The target is a helix-turn-helix domain-containing protein from Pseudonocardiaceae, or possibly one domain of it.

Target sequence: MTAAHPDVAALLAQVVQLLASHSHEPATVPQPREPTPASVMLTVEEAAERLRIGRTTAWNLVKSGELRSVSIGRLRRVPAAEVQSYADQLMRGN

Starting nanobody (VHH), numbered sequentially along the chain: QVQLQESGGGLVQAGGSLRLSCAASGNIDSFIVMGWYRQAPGKEREFVAAILEDGTTFYADSVKGRFTISRDNAKNTVYLQMNSLKPEDTAVYYCASGRQKYWGQGTQVTVSS

A model of the two together, with the target as the first chain:
Amino acid sequence: MTAAHPDVAALLAQVVQLLASHSHEPATVPQPREPTPASVMLTVEEAAERLRIGRTTAWNLVKSGELRSVSIGRLRRVPAAEVQSYADQLMRGN
Amino acid sequence: QVQLQESGGGLVQAGGSLRLSCAASGNIDSFIVMGWYRQAPGKEREFVAAILEDGTTFYADSVKGRFTISRDNAKNTVYLQMNSLKPEDTAVYYCASGRQKYWGQGTQVTVSS
């Protein structure tokens, strides 16, 4: 496994901080705090919010398969781990 | 299929500016996210900046405040405005899309001290 480039590590930290700060904004945040374990299933809208992208853009990523998701009945869900994997790969440089 | 064509590279003095372009053609579903990556001699390719179709941007810490990524969705073209260039920015710059499935040929940027 290639060692993480400093820019990649900083960007991964920003993604983690973004997810945590979205969940930890005090008093003025309308939603309850939520942990980000690998087993958490997000709505497409929640995934969009964690990536700080528009809802339509997140749906387009789901439709293209670039953001992996599952169907649970009529509902579309994105694993929280997939959000992290998408961000990690975007920043990896391959 | 998908084609990416970079342009705008060249030789510039430190402190100078360059604007890179990446023209994309083909399946529009592959252009939801587009990004710039760079590879300096003897180093691994690294992330520089990315932009999504809705205009959302991400930058590597090393370029924040100096580089600006933008896109023209009507032309499927992405730009990288590089200001305050440093010798450390010397690299081949690559455009990529489709979760890094598609890559351009690269354009050389050389920043002389």

Nothing here has been assayed, and every structure and every effect on binding is a model's prediction.

The first trial makes the substitution Phe31Leu in the binder's CDR1. Relative to the starting design, which is the first incumbent, it is predicted to disfavor complex formation. Phe31 has no stable contact with the target, and the model cannot place the variant with confidence, so the contacts do not explain the result.

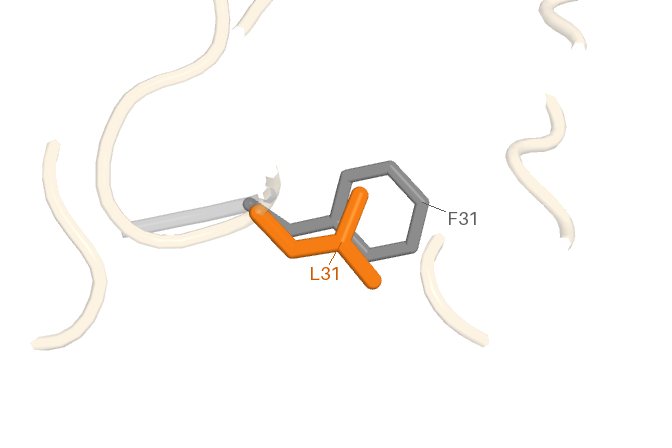
Phe31Leu, with the old side chain in gray and the new one in orange; target residues, blue in the close-ups, are too distant to be drawn here. These views use one predicted model apiece and draw its polar contacts as dashes; a bond that most other predictions lack is treated as absent in the text.

Gln100Gly, in CDR3, is predicted to diminish affinity. Gln100 forms a hydrogen bond with the backbone of target Gln89, and the variant yields no reliable structure of the complex. Removing the side chain while loosening the loop may be costly in this setting.

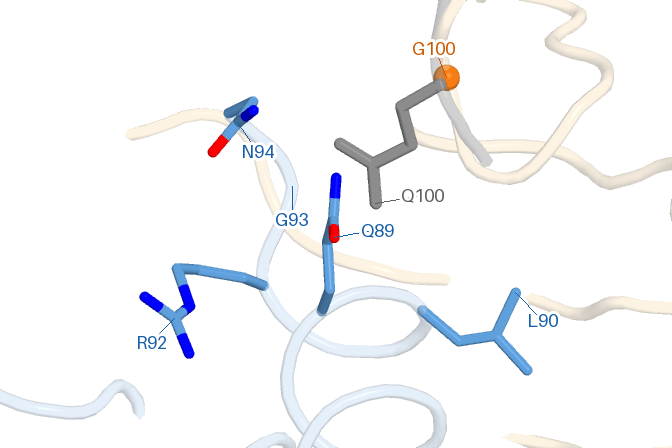
Gln100Gly laid onto the earlier design's pose, with target Gln89, Leu90, Arg92, Gly93 and Asn94.

As for the Val33Tyr variant, altered in CDR1, the prediction is that it binds the target worse. Val33 only grazes target Glu66, Tyr86 and Leu90. A larger residue could in principle tighten these contacts, but the variant's placement is uncertain, and the space may be too small for an aromatic ring.

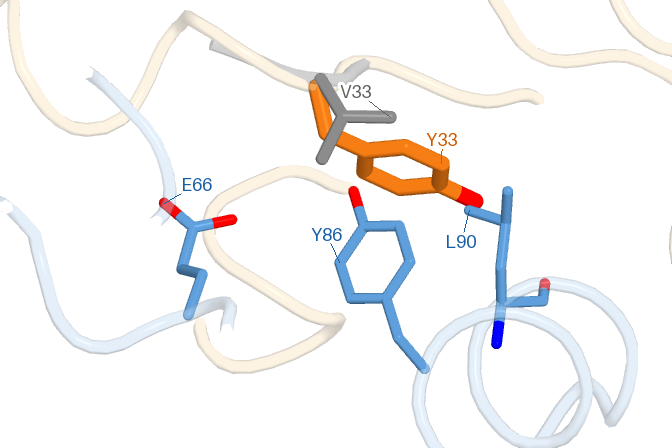
Val33Tyr laid onto the earlier design's pose, with target Glu66, Tyr86 and Leu90.

With Ile32Gln in CDR1, the binder is expected to underperform the incumbent. Ile32 rests against Asn60 and Leu61 on a target helix, whereas the glutamine variant finds no dependable binding mode. A flexible, polar side chain probably covers the leucine less well than a branched hydrocarbon does.

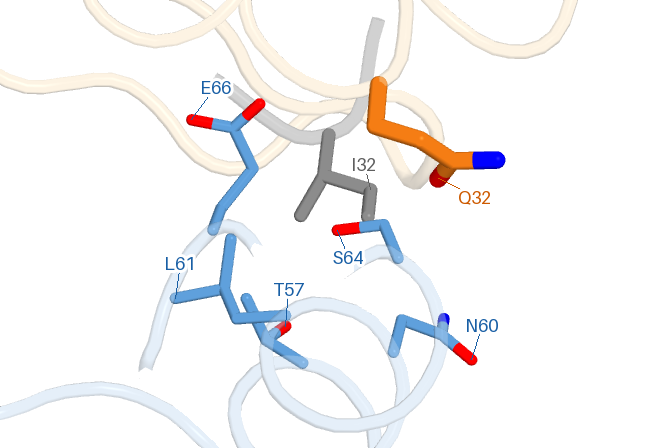
Ile32Gln, with target Thr57, Asn60, Leu61, Ser64 and Glu66.

The next trial combines Ile32Asn and Val33Met in CDR1 with Asp54Gln in CDR2, which together are predicted to disfavor complex formation. Besides the CDR1 contacts already described, this disturbs Asp54, which lies against target Thr57 and hydrogen-bonds to it and to the backbone of Gly54. The complex cannot be modelled reliably, and no single substitution can be blamed.

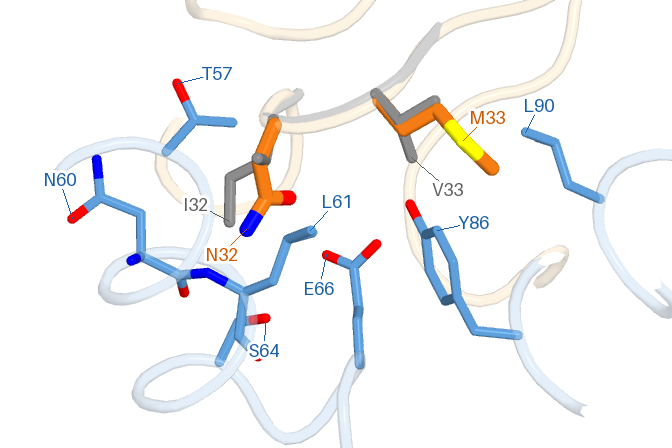
Ile32Asn and Val33Met laid onto the earlier design's pose, with target residues including Asn60, Leu61, Glu66, Tyr86 and Leu90.

Ile32Lys seems, in the model, to diminish affinity. Again the residue facing target Asn60 and Leu61 is replaced, and again the binder's position becomes uncertain. Any attraction between lysine and the nearby target Glu66 apparently fails to make up for the fit of isoleucine.

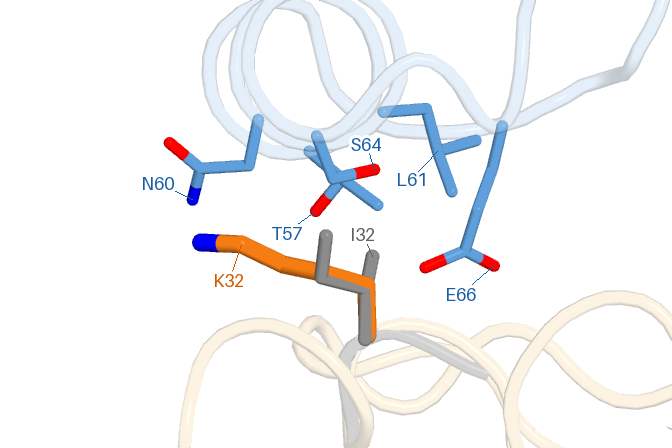
Ile32Lys laid onto the earlier design's pose, with target Thr57, Asn60, Leu61, Ser64 and Glu66.

The Gly98Ser variant, altered in CDR3, is predicted to bind the target worse. Gly98 makes only a glancing contact with target Glu66, and no trustworthy arrangement emerges with serine. The loop may need the small size or backbone freedom of glycine, although the contacts do not establish this.

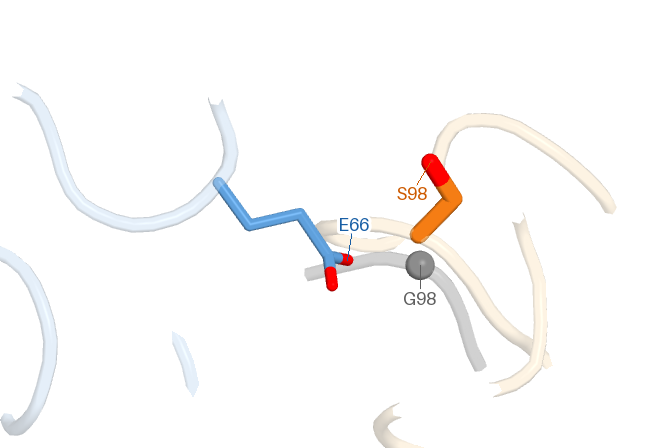
Gly98Ser, with target Glu66.

Carrying Leu52Phe and Phe58Tyr in CDR2 together with Gln100Gly, the binder is expected to outbind the incumbent by a wide margin. Leu52 contacts target Ile53 and Thr57; Phe52 keeps these and also reaches Tyr86 and Leu90, so its ring appears to bridge hydrophobic surfaces from separate stretches of the target. Phe58 lies against target Leu90 and Met91, whereas Tyr58 meets Val8 and, having a hydroxyl group, hydrogen-bonds to the backbone of Leu51.

Gly100 gives up the bond to target Gln89 and merely brushes Asn94. Elsewhere, the binder's framework Trp103 gains contact with target Gly93, while its Arg99 no longer packs against Glu66. Since Gln100Gly alone was unfavorable, the CDR2 pair plausibly drives the gain, but neither member is isolated. All three substitutions are carried forward in the new incumbent.

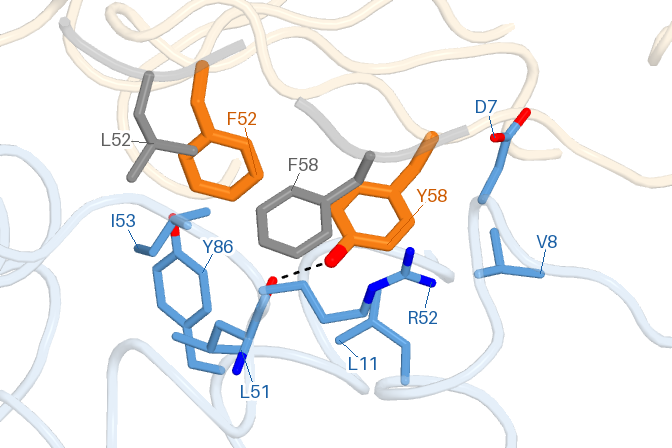
Leu52Phe and Phe58Tyr, with target residues including Val8, Leu51, Arg52, Ile53 and Tyr86.

Relative to this new incumbent, Glu53Ile in CDR2 is predicted to disfavor complex formation. Glu53 leans on target Thr57 and hydrogen-bonds to Asn60. Isoleucine cannot form that bond and retains only a faint contact with Thr57, which suggests that this polar face of the helix suits a longer side chain with a polar tip.

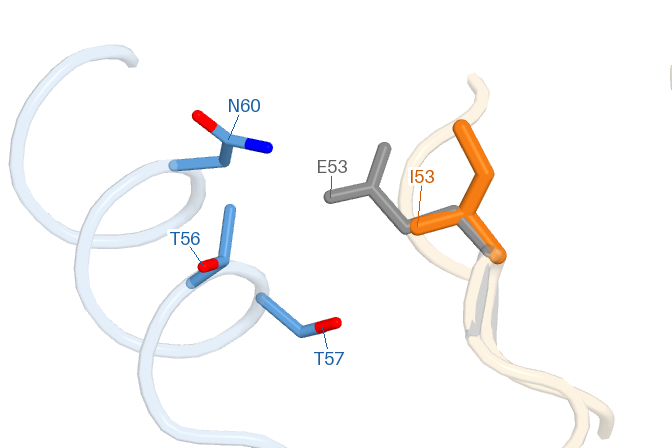
Glu53Ile, with target Thr56, Thr57 and Asn60.

Ala50Val in CDR2, with Gly98Phe and Arg99Phe in CDR3, is predicted to diminish affinity sharply. In the incumbent, Ala50 sits against target Leu90 and Gly98 skims Glu66. Arg99, although close to the like charge of target Arg68, forms a salt bridge with Glu82, hydrogen-bonds to Ser85, Gln89 and the Glu66 backbone, and lies along Tyr86 and Gln89. The variant has no credible placement. Phenylalanine cannot reproduce the arginine's polar network, but added bulk at the other positions may also contribute.

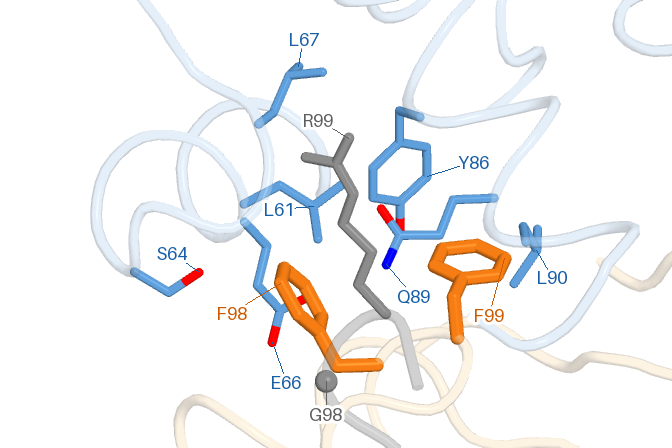
Arg99Phe and Gly98Phe laid onto the earlier design's pose, with target residues including Glu66, Tyr86, Gln89 and Leu90.

The variant combining Ser30Ala and Ile32Pro in CDR1 with Thr56Lys in CDR2 is predicted to bind the target far worse. Ser30 is only marginally in contact with target Glu66, but Ile32 covers Asn60 and Leu61, and Thr56 abuts Ile53. The model settles on no reliable complex. Proline may distort CDR1 and lysine may suit the target's isoleucine poorly, though these effects cannot be separated.

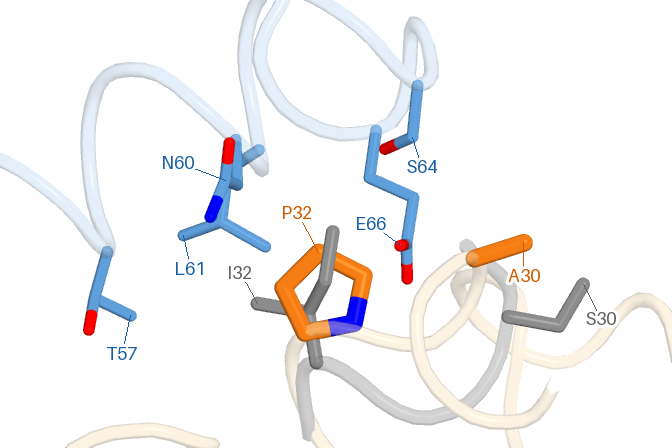
Ile32Pro and Ser30Ala, with target Thr57, Asn60, Leu61, Ser64 and Glu66.

With Tyr58Asn as its only change, the binder is expected to fall far short of the incumbent. The contact with target Val8 and the hydrogen bond to the Leu51 backbone both disappear, and asparagine finds no lasting partner. Polarity alone is therefore insufficient, and the reach and surface of the ring are probably needed too.

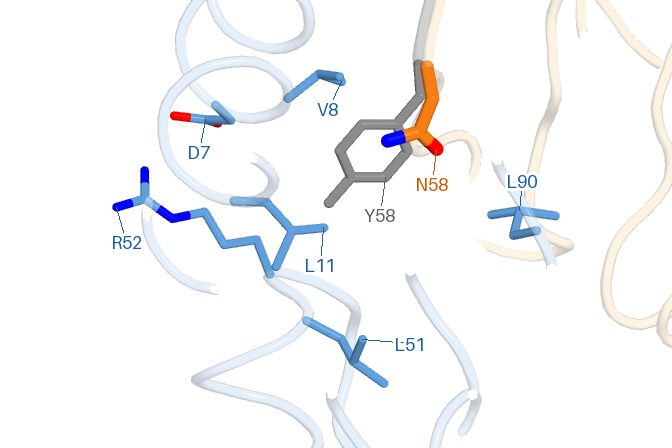
Tyr58Asn, with target Asp7, Val8, Leu11, Leu51, Arg52 and Leu90.

Asp54Lys, Tyr58Met and Tyr59His, all in CDR2, are together predicted to disfavor complex formation strongly. Lys54 loses the aspartate's hydrogen bonds to target Gly54 and Thr57, and only skirts Thr56 and Thr57. Met58 exchanges the tyrosine's contacts for a light touch on target Leu90, and His59 loses a marginal contact with Asp7. The binder's Phe52 also parts from Leu90, suggesting that the loop as a whole sits less snugly.

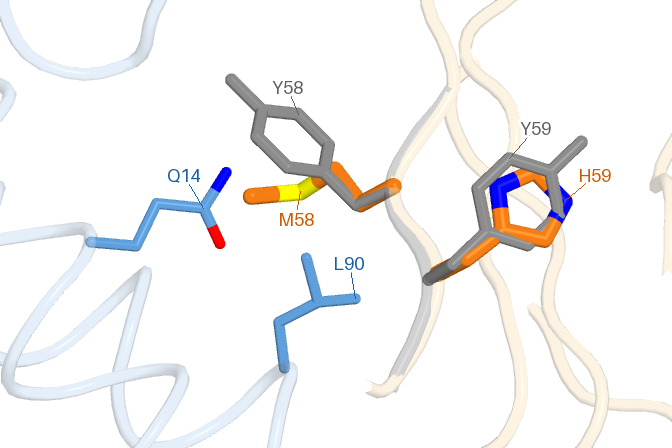
Tyr58Met and Tyr59His, with the old binder laid onto the new pose and target Gln14 and Leu90 drawn.

Glu53Gln is predicted to leave affinity essentially intact, and the incumbent is retained. Like glutamate, glutamine rests on target Thr57 and hydrogen-bonds to Asn60. Read alongside Glu53Ile, this implies that length and hydrogen bonding matter here, while the negative charge is dispensable.

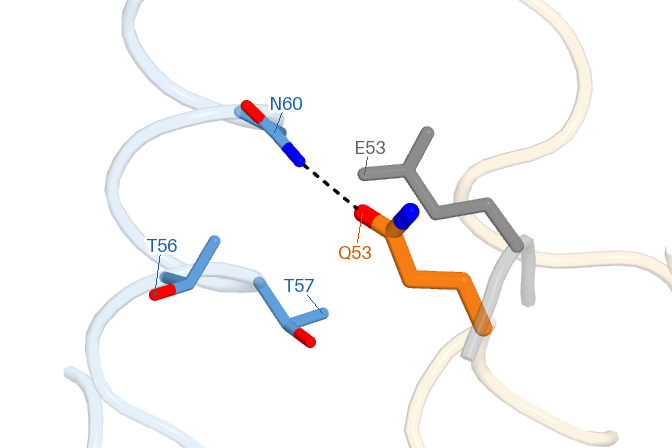
Glu53Gln, with target Thr56, Thr57 and Asn60.

For the variant with Phe52Tyr, Asp54Lys and Tyr58Leu, the prediction is much weaker binding. Tyr52 stays against target Ile53 and Thr57 and gains a hydrogen bond to Tyr86, but no longer packs against Tyr86 or Leu90. Lys54 and Leu58 lose their predecessors' hydrogen bonds and only graze target Thr57 and Leu90, respectively. The binder shifts, its Ala50 leaving target Leu90 and its Thr56 leaving Ile53. The new bond apparently cannot offset these losses, whichever substitution causes the movement.

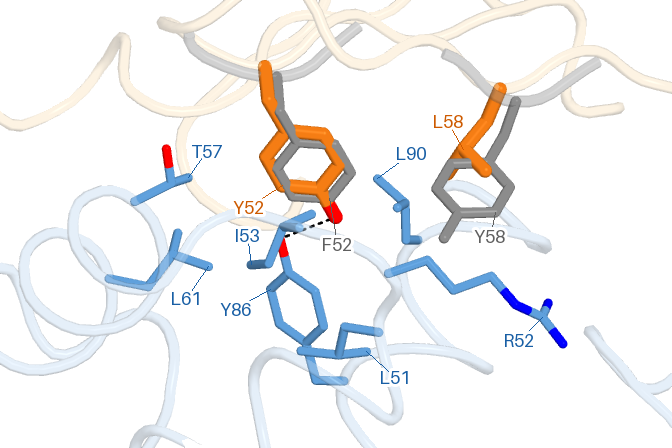
Phe52Tyr and Tyr58Leu, with target residues including Leu51, Ile53, Thr57, Tyr86 and Leu90.

When Phe52Leu, Tyr58Asn and Arg99Leu are included, the binder is expected to underperform the incumbent severely. Both rings are removed, along with the charged group that pairs with target Glu82, and the binding mode is left unresolved. Tyr58Asn was very unfavorable by itself, so the result says little about the separate cost of losing Arg99.

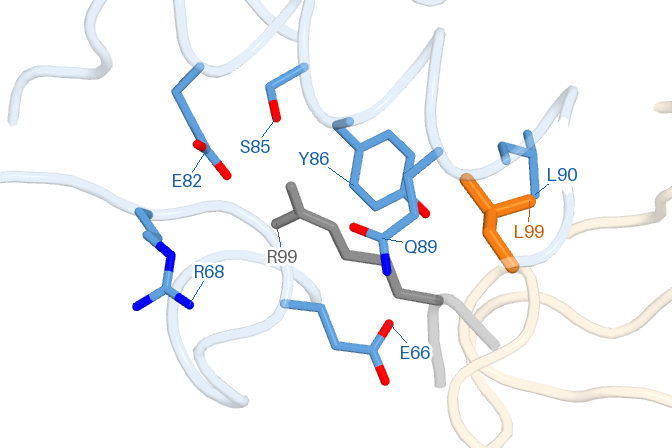
Arg99Leu laid onto the earlier design's pose, with target residues including Glu66, Glu82, Ser85, Tyr86 and Gln89.

Phe31Leu is then tried on the current incumbent, where it is predicted to favor complex formation, and it is carried forward. Neither residue holds a stable contact with the target, but the binder's Arg99 regains its packing against target Glu66. In this model Tyr58 keeps its bond to the Leu51 backbone, hydrogen-bonds to target Arg52, and lies against Arg52 and Met91 instead of Val8. The effect is presumably indirect, perhaps a change in how the loops settle. The same substitution was unfavorable in the starting design, so its value depends on the surrounding sequence.

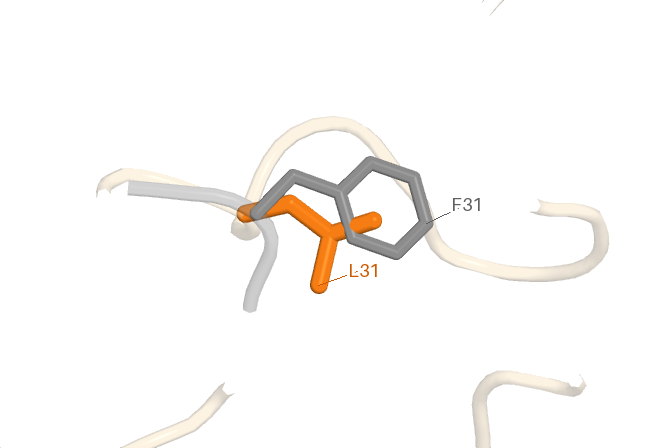
Phe31Leu, with no target residue near enough to be drawn.

Ile32Leu, Asp54Lys and Tyr58Asp together are predicted to diminish affinity greatly against the updated incumbent. They alter the contact with target Asn60 and Leu61, the hydrogen bonding to Gly54 and Thr57, and the ring beside Leu51, Arg52 and Met91. No convincing complex results. Aspartate might be expected to attract target Arg52, but any such benefit is not evident, and the conservative Ile32Leu cannot be judged separately.

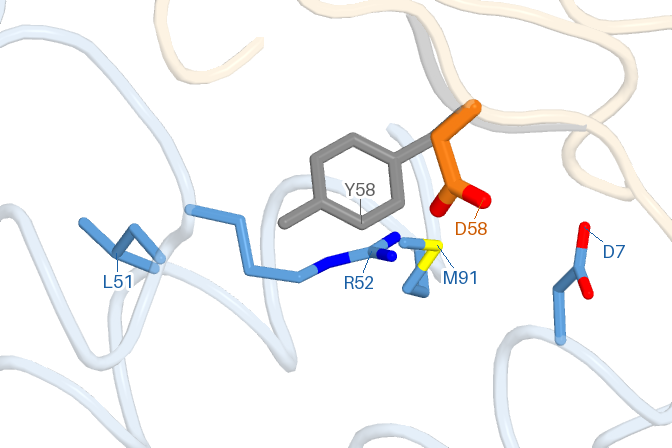
Tyr58Asp laid onto the earlier design's pose, with target Asp7, Leu51, Arg52 and Met91.

The Asp54Ser, Tyr58Leu and Tyr59Phe variant is predicted to bind the target far worse. Ser54 and Leu58 keep none of the former hydrogen bonds and make only slight contact with target Thr57 and Leu90, respectively, while position 59 stays unengaged. The binder's Ala50, Phe52 and Thr56 lose their packing with target Leu90, Tyr86 and Ile53, in that order. New hydrogen bonds from the backbones of binder Gly98 and Arg99 to target Glu66 seem unable to compensate for the loosened CDR2.

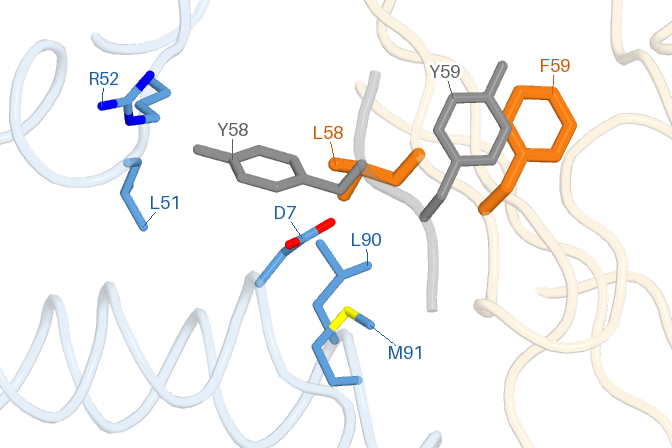
Tyr58Leu and Tyr59Phe, with target Asp7, Leu51, Arg52, Leu90 and Met91.

The best design overall therefore carries Phe31Leu, Leu52Phe, Phe58Tyr and Gln100Gly. Its interface is modelled with confidence, and it is predicted to bind far better than the starting nanobody.

Final sequence: QVQLQESGGGLVQAGGSLRLSCAASGNIDSLIVMGWYRQAPGKEREFVAAIFEDGTTYYADSVKGRFTISRDNAKNTVYLQMNSLKPEDTAVYYCASGRGKYWGQGTQVTVSS

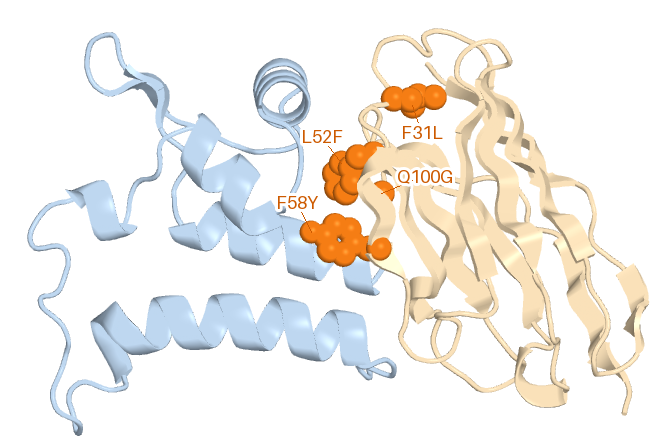
The whole final complex, with the target in pale blue, the binder in pale orange and the side chains that differ from the start as orange spheres.

For this target, the predictions favor a binder whose CDR2 joins aromatic packing to well-placed hydrogen bonds. Phenylalanine at binder position 52 spans target Ile53, Thr57, Tyr86 and Leu90, and tyrosine at 58 engages Leu51, Arg52 and Met91. Position 53 suits glutamate or glutamine for bonding to target Asn60. Aspartate at 54 secures target Gly54 and Thr57, and arginine at 99 serves the polar patch of Glu66, Glu82, Ser85 and Gln89, although both were replaced only in combinations.

Around these, the predictions favor isoleucine at binder position 32 against target Leu61, and the retention of compact residues at 33, 50, 56 and 98. The binder's framework Tyr37, Arg45, Phe47 and Trp103, which were never varied, hold the target's C-terminal stretch from Leu90 to Gly93. Leucine at 31 and glycine at 100 are supported only alongside the aromatic pair in CDR2. The changes to avoid, on these predictions, are polar or charged residues at 32, a bulky ring at 33, a purely hydrophobic residue at 53, even a small side chain at 98, and any that give up the tyrosine at 58 or the hydrogen bonds made at 54 and 99.